# Reading a minibinder interface on 5-formyltetrahydrofolate cyclo-ligase

This site on 5-formyltetrahydrofolate cyclo-ligase mixes greasy side chains with acidic and basic ones, so a binder must bury hydrophobic surface without stranding charges. All structures and effects here come from computation, not experiment.

Target sequence: MSVPTPPPEPFPPITGDKAELRRRLRVLRRERVPARDRAADAESIALLALEVAHEAGVGRGGWVAAYESTPTEPPTEALVAALQGRGVRVLLPVTLPDWDLDWREAGSDVPLGRDAVGRAAVVFVPAHAVDGAGTRIGQGKGCYDRALARTDGVRVAVVHPWEVAREALPHEEHDLPVDAVITAATGLRRLPSWRTRPARA

Starting binder, 74 residues: MDARELIRELRRLLERVRGMSPKERQKAFREVLRIRVEWWDEFPDSPNRKEFSELYRELQIALDPRWAFADDEQ

The predicted pose of the binder on its target:
Amino acid sequence: MSVPTPPPEPFPPITGDKAELRRRLRVLRRERVPARDRAADAESIALLALEVAHEAGVGRGGWVAAYESTPTEPPTEALVAALQGRGVRVLLPVTLPDWDLDWREAGSDVPLGRDAVGRAAVVFVPAHAVDGAGTRIGQGKGCYDRALARTDGVRVAVVHPWEVAREALPHEEHDLPVDAVITAATGLRRLPSWRTRPARA
Amino acid sequence: MDARELIRELRRLLERVRGMSPKERQKAFREVLRIRVEWWDEFPDSPNRKEFSELYRELQIALDPRWAFADDEQ
């Protein structure tokens, strides 16, 4: 078992509430992440992030929001480095005691404020799962739900290949969908809200 | 290498995709992504840029059939 394969794997049954679904998805990550080539995944994710930034019109001096991946998340360190190498400025989240997000620029510890995400033309969002409508399952603390309300940027979930659900995920009435999904194995997938976005200048 | 040579090489890649193992397809997919990043700034609005973009999409579909379901209106 040395090389990850593209994900034809079915998504786990959606038979519980969000908390139960998150627990099952975390188990799948523990089982499957060790078999992945993380360096290859990181390179693919970085190249896809550059594609999204280009399509969103982000050039030198523009802003993107990203995050620092945990060991079981799809790897984002190369994504951050690749954007910076193109002169793109990267916001990274700072989790506050009330589970809202402050922001700092990558390479700095200076907090920029909760509204700084409004600068970002693209927001890369962590998720445990995404469905075809753009509903995502997050960590359960609501951090990104509040942050995404402060930006008009293109919302891009980054998930493992097996974390794209064909069935509808549970969602709240006012949740903002993501506009696209990146996986290392299957590339960039644009979701229905992508086609209705106005072009950014 | 110029843009026409690159396009010819990508067309040859497209013909070979059918014979690739899953591991070979993943490697080719990453290489196509790298080429896209390196070259889209090298083709200012020109016929070669349009042809490259169309070929890039064909390659993505051939390397990963799920693309055909996600982006059929573009």
């Amino acid at each position: 078992m040395s090389v990850p394969t593209p994900p034809p794997e079915p998504f786990p049954p959606i038979t519980g509430d969000k908390a139960e679904l998150r627990r099952r998805l975390r188990v799948l990550r523990r089982e499957r992440v060790p078999a992945r080539d993380r360096a290859a995944d990181a390179e693919s994710i970085a190249l896809l992030a550059l594609e999204v930034a280009h399509e969103a019109g982000v050039g030198r001096g523009g802003w993107v929001a990203a995050y620092e991946s945990t060991p079981t998340e799809p790897p984002t360190e190369a994504l951050v480095a690749a954007l910076q190498g193109r002169g793109v400025r990267v916001l990274l989240p700072v989790t506050l005691p009330d589970w809202d997000l402050d922001w700092r620029e990558a390479g700095s510890d200076v907090p920029l404020g909760r509204d700084a995400v409004g600068r970002a033309a693209v927001v890369f969002v962590p998720a445990h799962a995404v469905d075809g409508a753009g509903t995502r399952i997050g960590q359960g603390k609501g951090c990104y739900d509040r942050a995404l309300a402060r930006t008009d940027g293109v919302r891009v979930a980054v998930v493992h290949p097996w974390e794209v659900a064909r069935e509808a995920l549970p969602h709240e009435e006012h949740d903002l969908p993501v506009d696209a999904v990146i996986t290392a194995a299957t590339g960039l997938r644009r979701l229905p809200s992508w086609r209705t976005r106005p072009a950014r200048a | 290498m110029d843009a026409r040579e690159l396009i010819r090489e990508l067309r040859r890649l497209l013909e070979r995709v059918r014979g690739m193992s899953p591991k070979e397809r993943q490697k080719a997919f990453r290489e196509v992504l790298r080429i896209r990043v390196e070259w889209w700034d090298e083709f200012p609005d020109s016929p070669n840029r349009k042809e490259f973009s169309e070929l890039y999409r064909e390659l993505q579909i051939a390397l990963d059939p799920r693309w055909a379901f996600a982006d059929d209106e573009q």

Each round tests one substitution against the template, the best design so far.

## Round 1: position 33

The starting binder has no reliable pose, so the contacts of its Leu33, in helix 2, are unknown. Is the variant with phenylalanine in place of Leu33 predicted to be a stronger binder?

No, weaker. Its placement is also uncertain, so contacts cannot explain the loss.

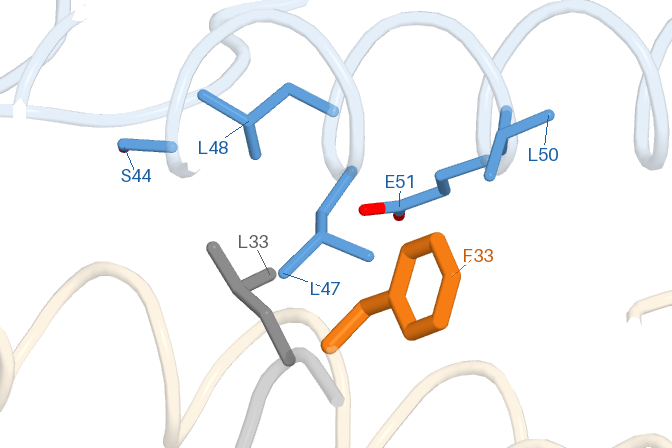
Phenylalanine (new, orange) in place of Leu33 (old, gray), with target residues (blue) including Leu47 and Leu48. Throughout, dashed lines are the polar contacts of just the one model drawn; the text counts only contacts that most of the models share.

## Round 2: position 29

The binder's Phe29, also in helix 2, has no assignable partners either. True or false: isoleucine in place of Phe29 weakens predicted binding.

False; it barely shifts. With neither design settled on the target, this says little about the position. The template stays.

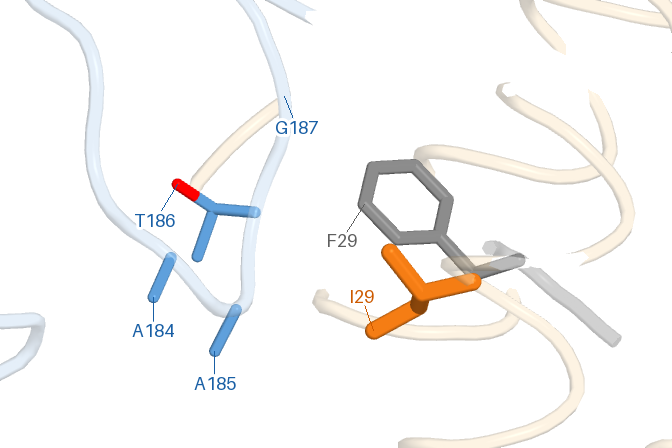
Isoleucine in place of Phe29, with the target's Ala184 through Gly187.

## Round 3: position 67

The binder's Trp67 lies in helix 4, its contacts likewise unknown. Is alanine in place of Trp67 predicted to strengthen or weaken binding?

Strengthen it, and this variant becomes the template. Helix 2 now has identifiable target contacts, although Ala67 makes no consistent ones. Perhaps the bulky ring obstructed this arrangement.

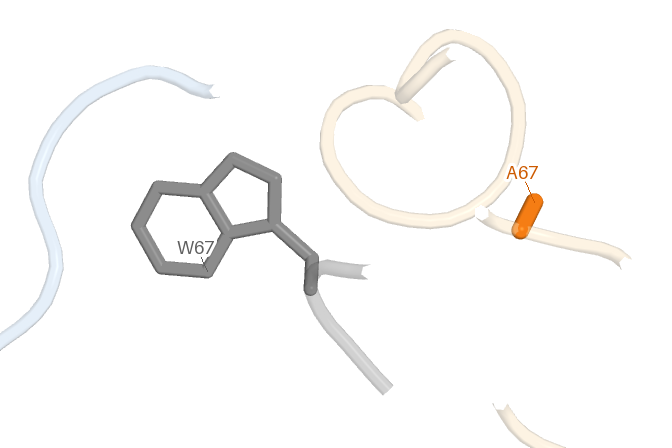
Alanine in place of Trp67, with no target residue close enough to draw.

## Round 4: position 33

In this template, the binder's Leu33 rests against the target's Leu47 and Leu48. Would phenylalanine in place of Leu33 hurt how the modelled binder sticks?

Yes, it is predicted to hurt badly, and the pose becomes unreliable. A broad, rigid ring probably fits poorly against the two leucines.

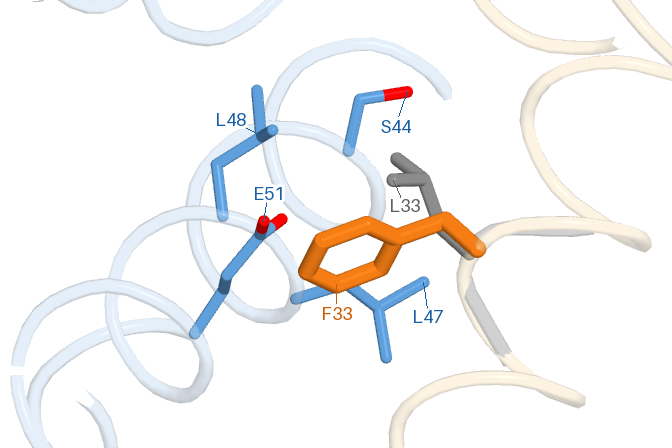
Phenylalanine in place of Leu33, overlaid on the earlier pose with the target's Leu47 and Leu48.

## Round 5: position 33

The template keeps Leu33 against the same target leucines. Is the variant with isoleucine in place of Leu33 expected to bind less well?

Yes, far less well, with no dependable pose. Isoleucine matches leucine in size but branches nearer the backbone, which suggests that shape matters here.

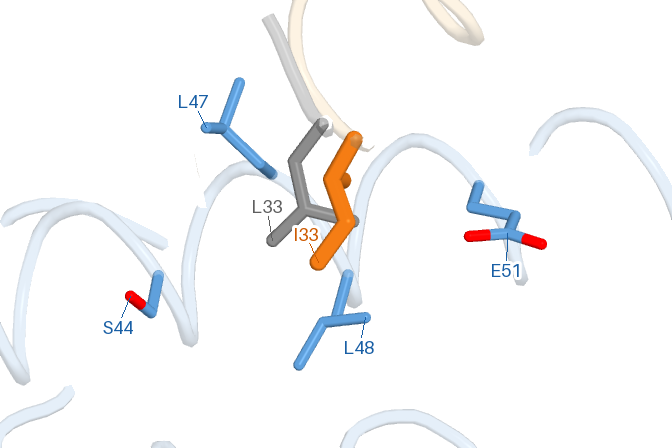
Isoleucine in place of Leu33, with the target's Ser44, Leu47 and Leu48.

## Round 6: position 68

The binder's Ala68, in helix 4, makes no lasting target contact. Judge the variant with phenylalanine in place of Ala68: does predicted binding drop?

Yes, it drops, and the placement becomes uncertain. Added bulk may interfere with docking, though no contact shows how. Ala68 stays.

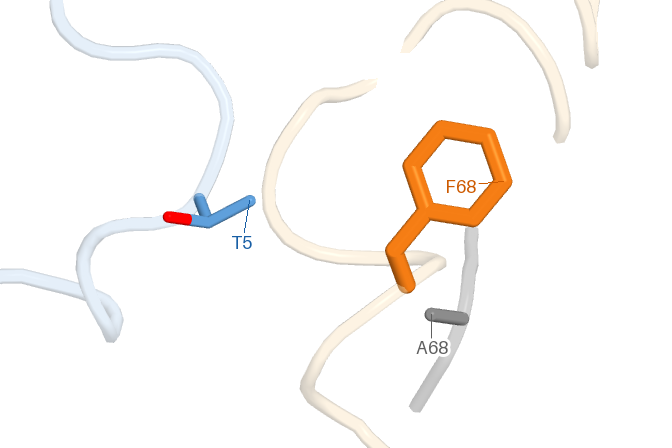
Phenylalanine in place of Ala68, with the target's Thr5.

## Round 7: position 33

The binder's Leu33 still meets the target's Leu47 and Leu48. Is the variant with methionine in place of Leu33 a stronger binder in the prediction?

No, much weaker, and it finds no convincing pose. Methionine is hydrophobic and flexible, but its unbranched chain apparently cannot reproduce leucine's fit.

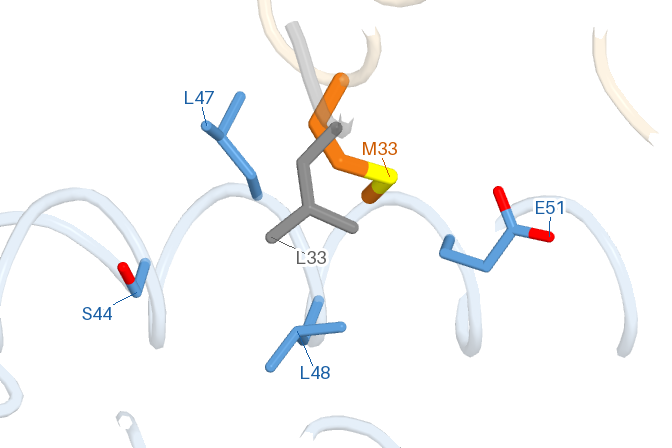
Methionine in place of Leu33, with the target's Leu47, Leu48 and Glu51.

## Round 8: position 34

The binder's Arg34, in helix 2, forms a salt bridge with the target's Glu43 and lies against Leu47. True or false: methionine in place of Arg34 weakens predicted binding.

True, sharply, and the pose becomes doubtful. Methionine can mimic arginine's greasy stem but not its charge, so the lost salt bridge is the likely cause.

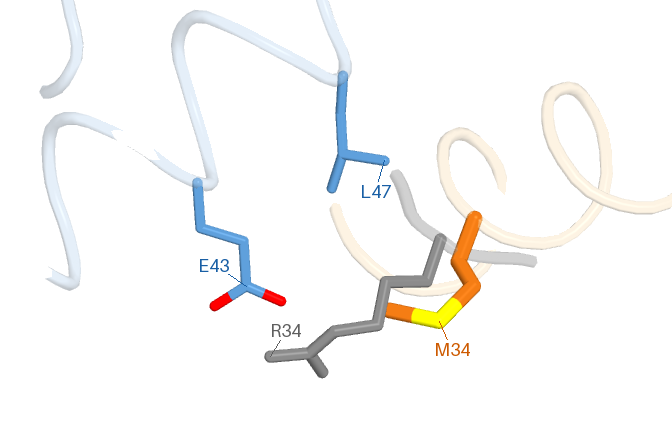
Methionine in place of Arg34, with the target's Glu43 and Leu47.

## Round 9: position 36

The binder's Arg36, in helix 2, forms salt bridges with the target's Glu51 and Glu55. Is glutamate in place of Arg36 predicted to strengthen or weaken binding?

Weaken it greatly, leaving no trustworthy pose. Reversing the charge presumably turns attraction to both glutamates into repulsion.

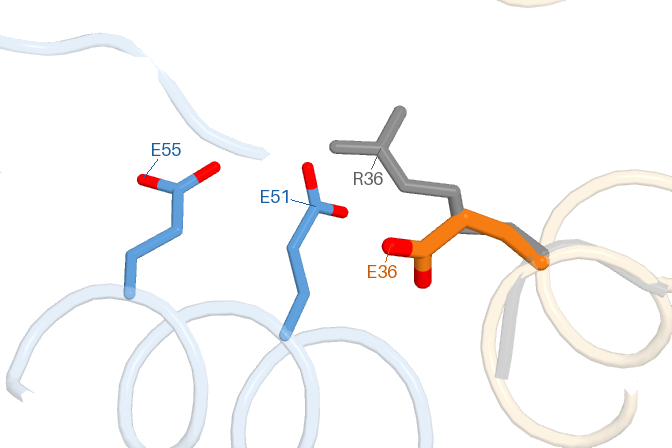
Glutamate in place of Arg36, overlaid on the earlier pose with the target's Glu51 and Glu55.

## Round 10: position 69

The binder's Phe69, in helix 4, has no regular partner on the target. Would glutamate in place of Phe69 hurt predicted binding?

No, it should help, and the variant becomes the template. The pose shifts and Glu69 forms a salt bridge with the target's Arg166. The binder's Arg34 loses touch with the target's Leu47, and its Arg66 loses a hydrogen bond to the backbone of the target's Pro161. The gain could reflect the new bridge, removal of an idle aromatic ring, or both.

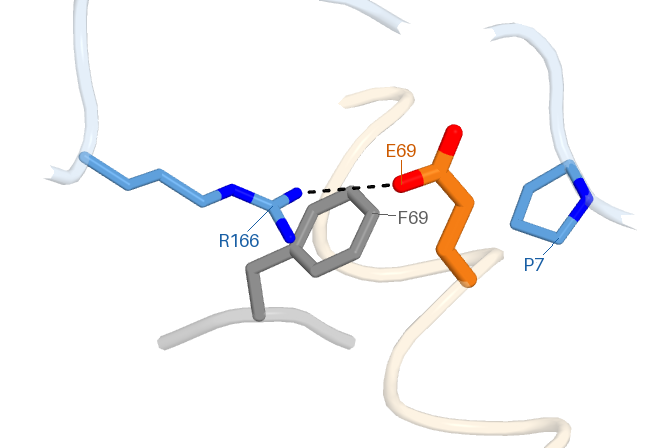
Glutamate in place of Phe69, with the target's Pro7 and Arg166.

## Round 11: position 33

After that shift, the binder's Leu33 touches the target's Ser44 as well as Leu47 and Leu48. Is the variant with phenylalanine in place of Leu33 expected to bind less well?

Yes, far less well, again without a reliable pose. The shift has apparently made no room for a ring.

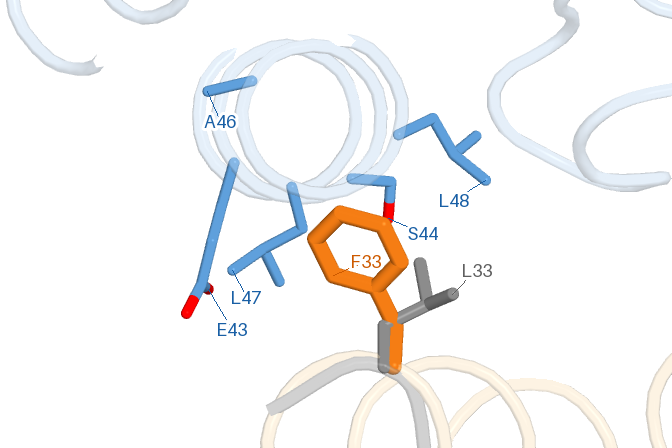
Phenylalanine in place of Leu33, overlaid on the earlier pose with the target's Ser44, Leu47 and Leu48.

## Round 12: position 56

The binder's Tyr56, in helix 3, leans on the target's Glu51 and hydrogen-bonds to it. Judge the variant with alanine in place of Tyr56: does computed binding drop?

Yes, steeply, and the pose is no longer secure. Alanine removes both ring and hydroxyl, so the loss could come from packing, hydrogen bonding or both.

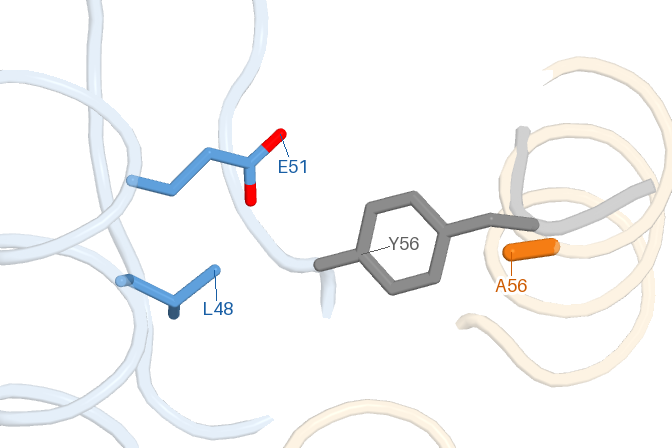
Alanine in place of Tyr56, overlaid on the earlier pose with the target's Leu48 and Glu51.

## Round 13: position 40

The binder's Trp40, in helix 2, sits against the target's Glu51 and His54 and hydrogen-bonds to the histidine. Is the variant with leucine in place of Trp40 predicted to be a stronger binder?

Yes, much stronger, and it becomes the template. Leu40 touches both residues without the hydrogen bond. The binder's Arg34 regains the target's Leu47, and its Asp41 forms a salt bridge with the target's Arg86, although its Arg36 now nears the target's like-charged Arg190. The smaller side chain may let helix 2 seat better.

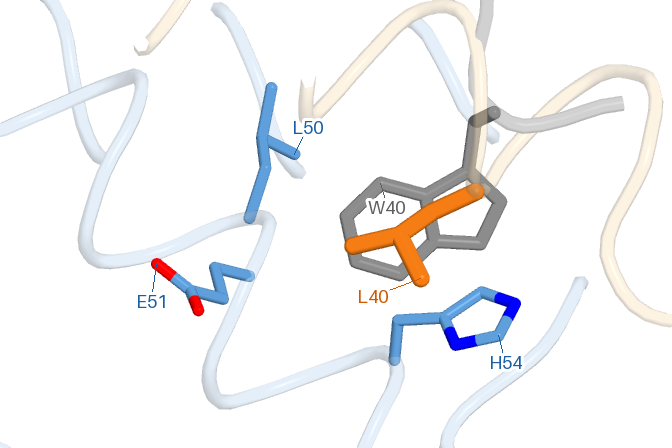
Leucine in place of Trp40, with the target's Leu50, Glu51 and His54.

## Round 14: position 40

The binder's Leu40 now contacts the target's Glu51 and His54. True or false: tyrosine in place of Leu40 weakens predicted binding.

True, by a wide margin. Tyr40 keeps only His54, and the binder's Arg34 again loses the target's Leu47. Like tryptophan, tyrosine seems too bulky for the helix to seat well.

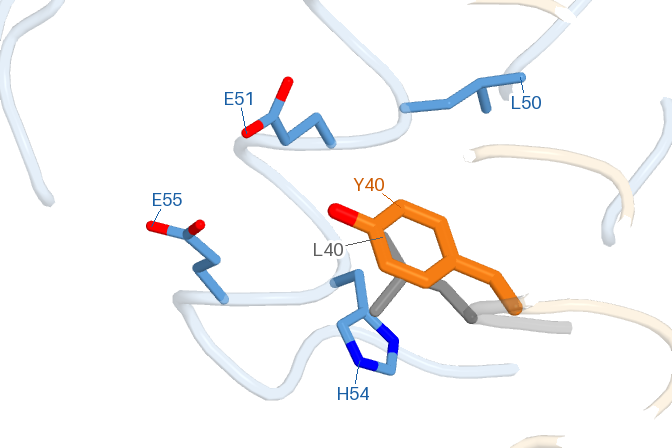
Tyrosine in place of Leu40, with the target's Glu51, His54 and Glu55.

## Round 15: position 72

The binder's Asp72, in helix 4, has no persistent target contact. Is phenylalanine in place of Asp72 predicted to strengthen or weaken binding?

Neither; it stays about the same, so Asp72 remains. The pose shifts and Phe72 reaches the target's Leu191, but an added hydrophobic contact need not bring a net gain.

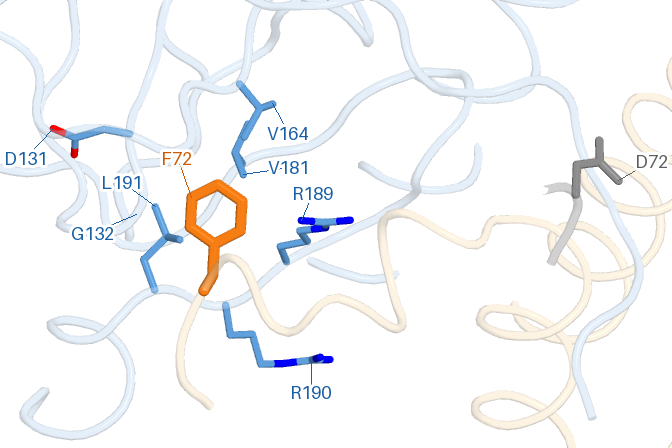
Phenylalanine in place of Asp72, with the target's Arg189, Arg190 and Leu191.

## Round 16: position 69

In the current template, the binder's Glu69 only grazes the target's Pro7 and Arg166. Would isoleucine in place of Glu69 hurt predicted binding?

No, likely no real effect, and Glu69 stays. Ile69 brushes the target's Thr5 and Pro6, and the binder's Arg36 is no longer close to the target's Arg190. A negative charge at position 69 appears dispensable in this template.

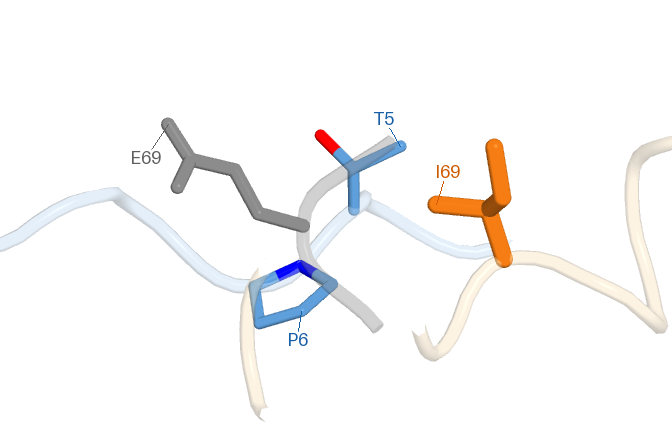
Isoleucine in place of Glu69, with the target's Thr5 and Pro6.

## What the predictions favor

The best design carries alanine in place of Trp67, glutamate in place of Phe69 and leucine in place of Trp40. It is predicted to bind far better than the start, with a confidently modelled interface.

Final binder: MDARELIRELRRLLERVRGMSPKERQKAFREVLRIRVEWLDEFPDSPNRKEFSELYRELQIALDPRAAEADDEQ

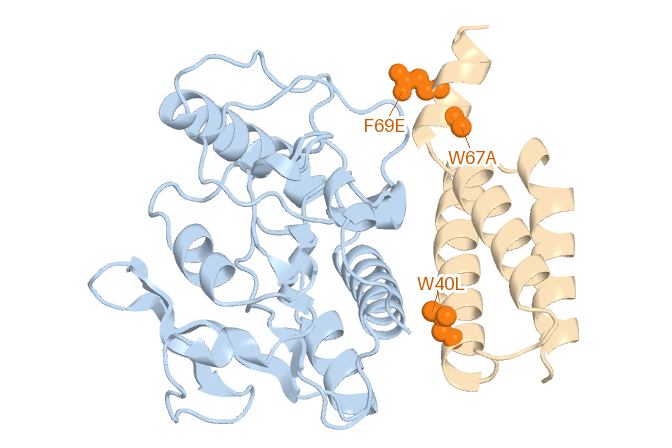
The final complex, with the target pale blue, the binder pale orange and the substituted side chains as orange spheres.

The predictions favor a binder whose helix 2 carries the interface, with leucine at 33 against the target's Ser44, Leu47 and Leu48, and leucine at 40 against its Glu51 and His54. They also favor arginine at 34 for the target's Glu43, arginine at 36 for its Glu51 and Glu55, and tyrosine at 56, in helix 3, for its Glu51.

Other contacts lack a clear test. The binder's Phe29 covers the target's Ala184 through Gly187, its Arg30 meets the target's Ala40, its Val37 touches the target's Leu47 and Leu50, and its Asp41 pairs with the target's Arg86.

The computed results argue against phenylalanine, isoleucine or methionine at 33, large aromatics at 40, losing the positive charge at 34, reversing it at 36, and trimming Tyr56 to alanine. Helix 4 needs no particular contact that these rounds reveal, but it fares better without bulky aromatics at positions 67 to 69.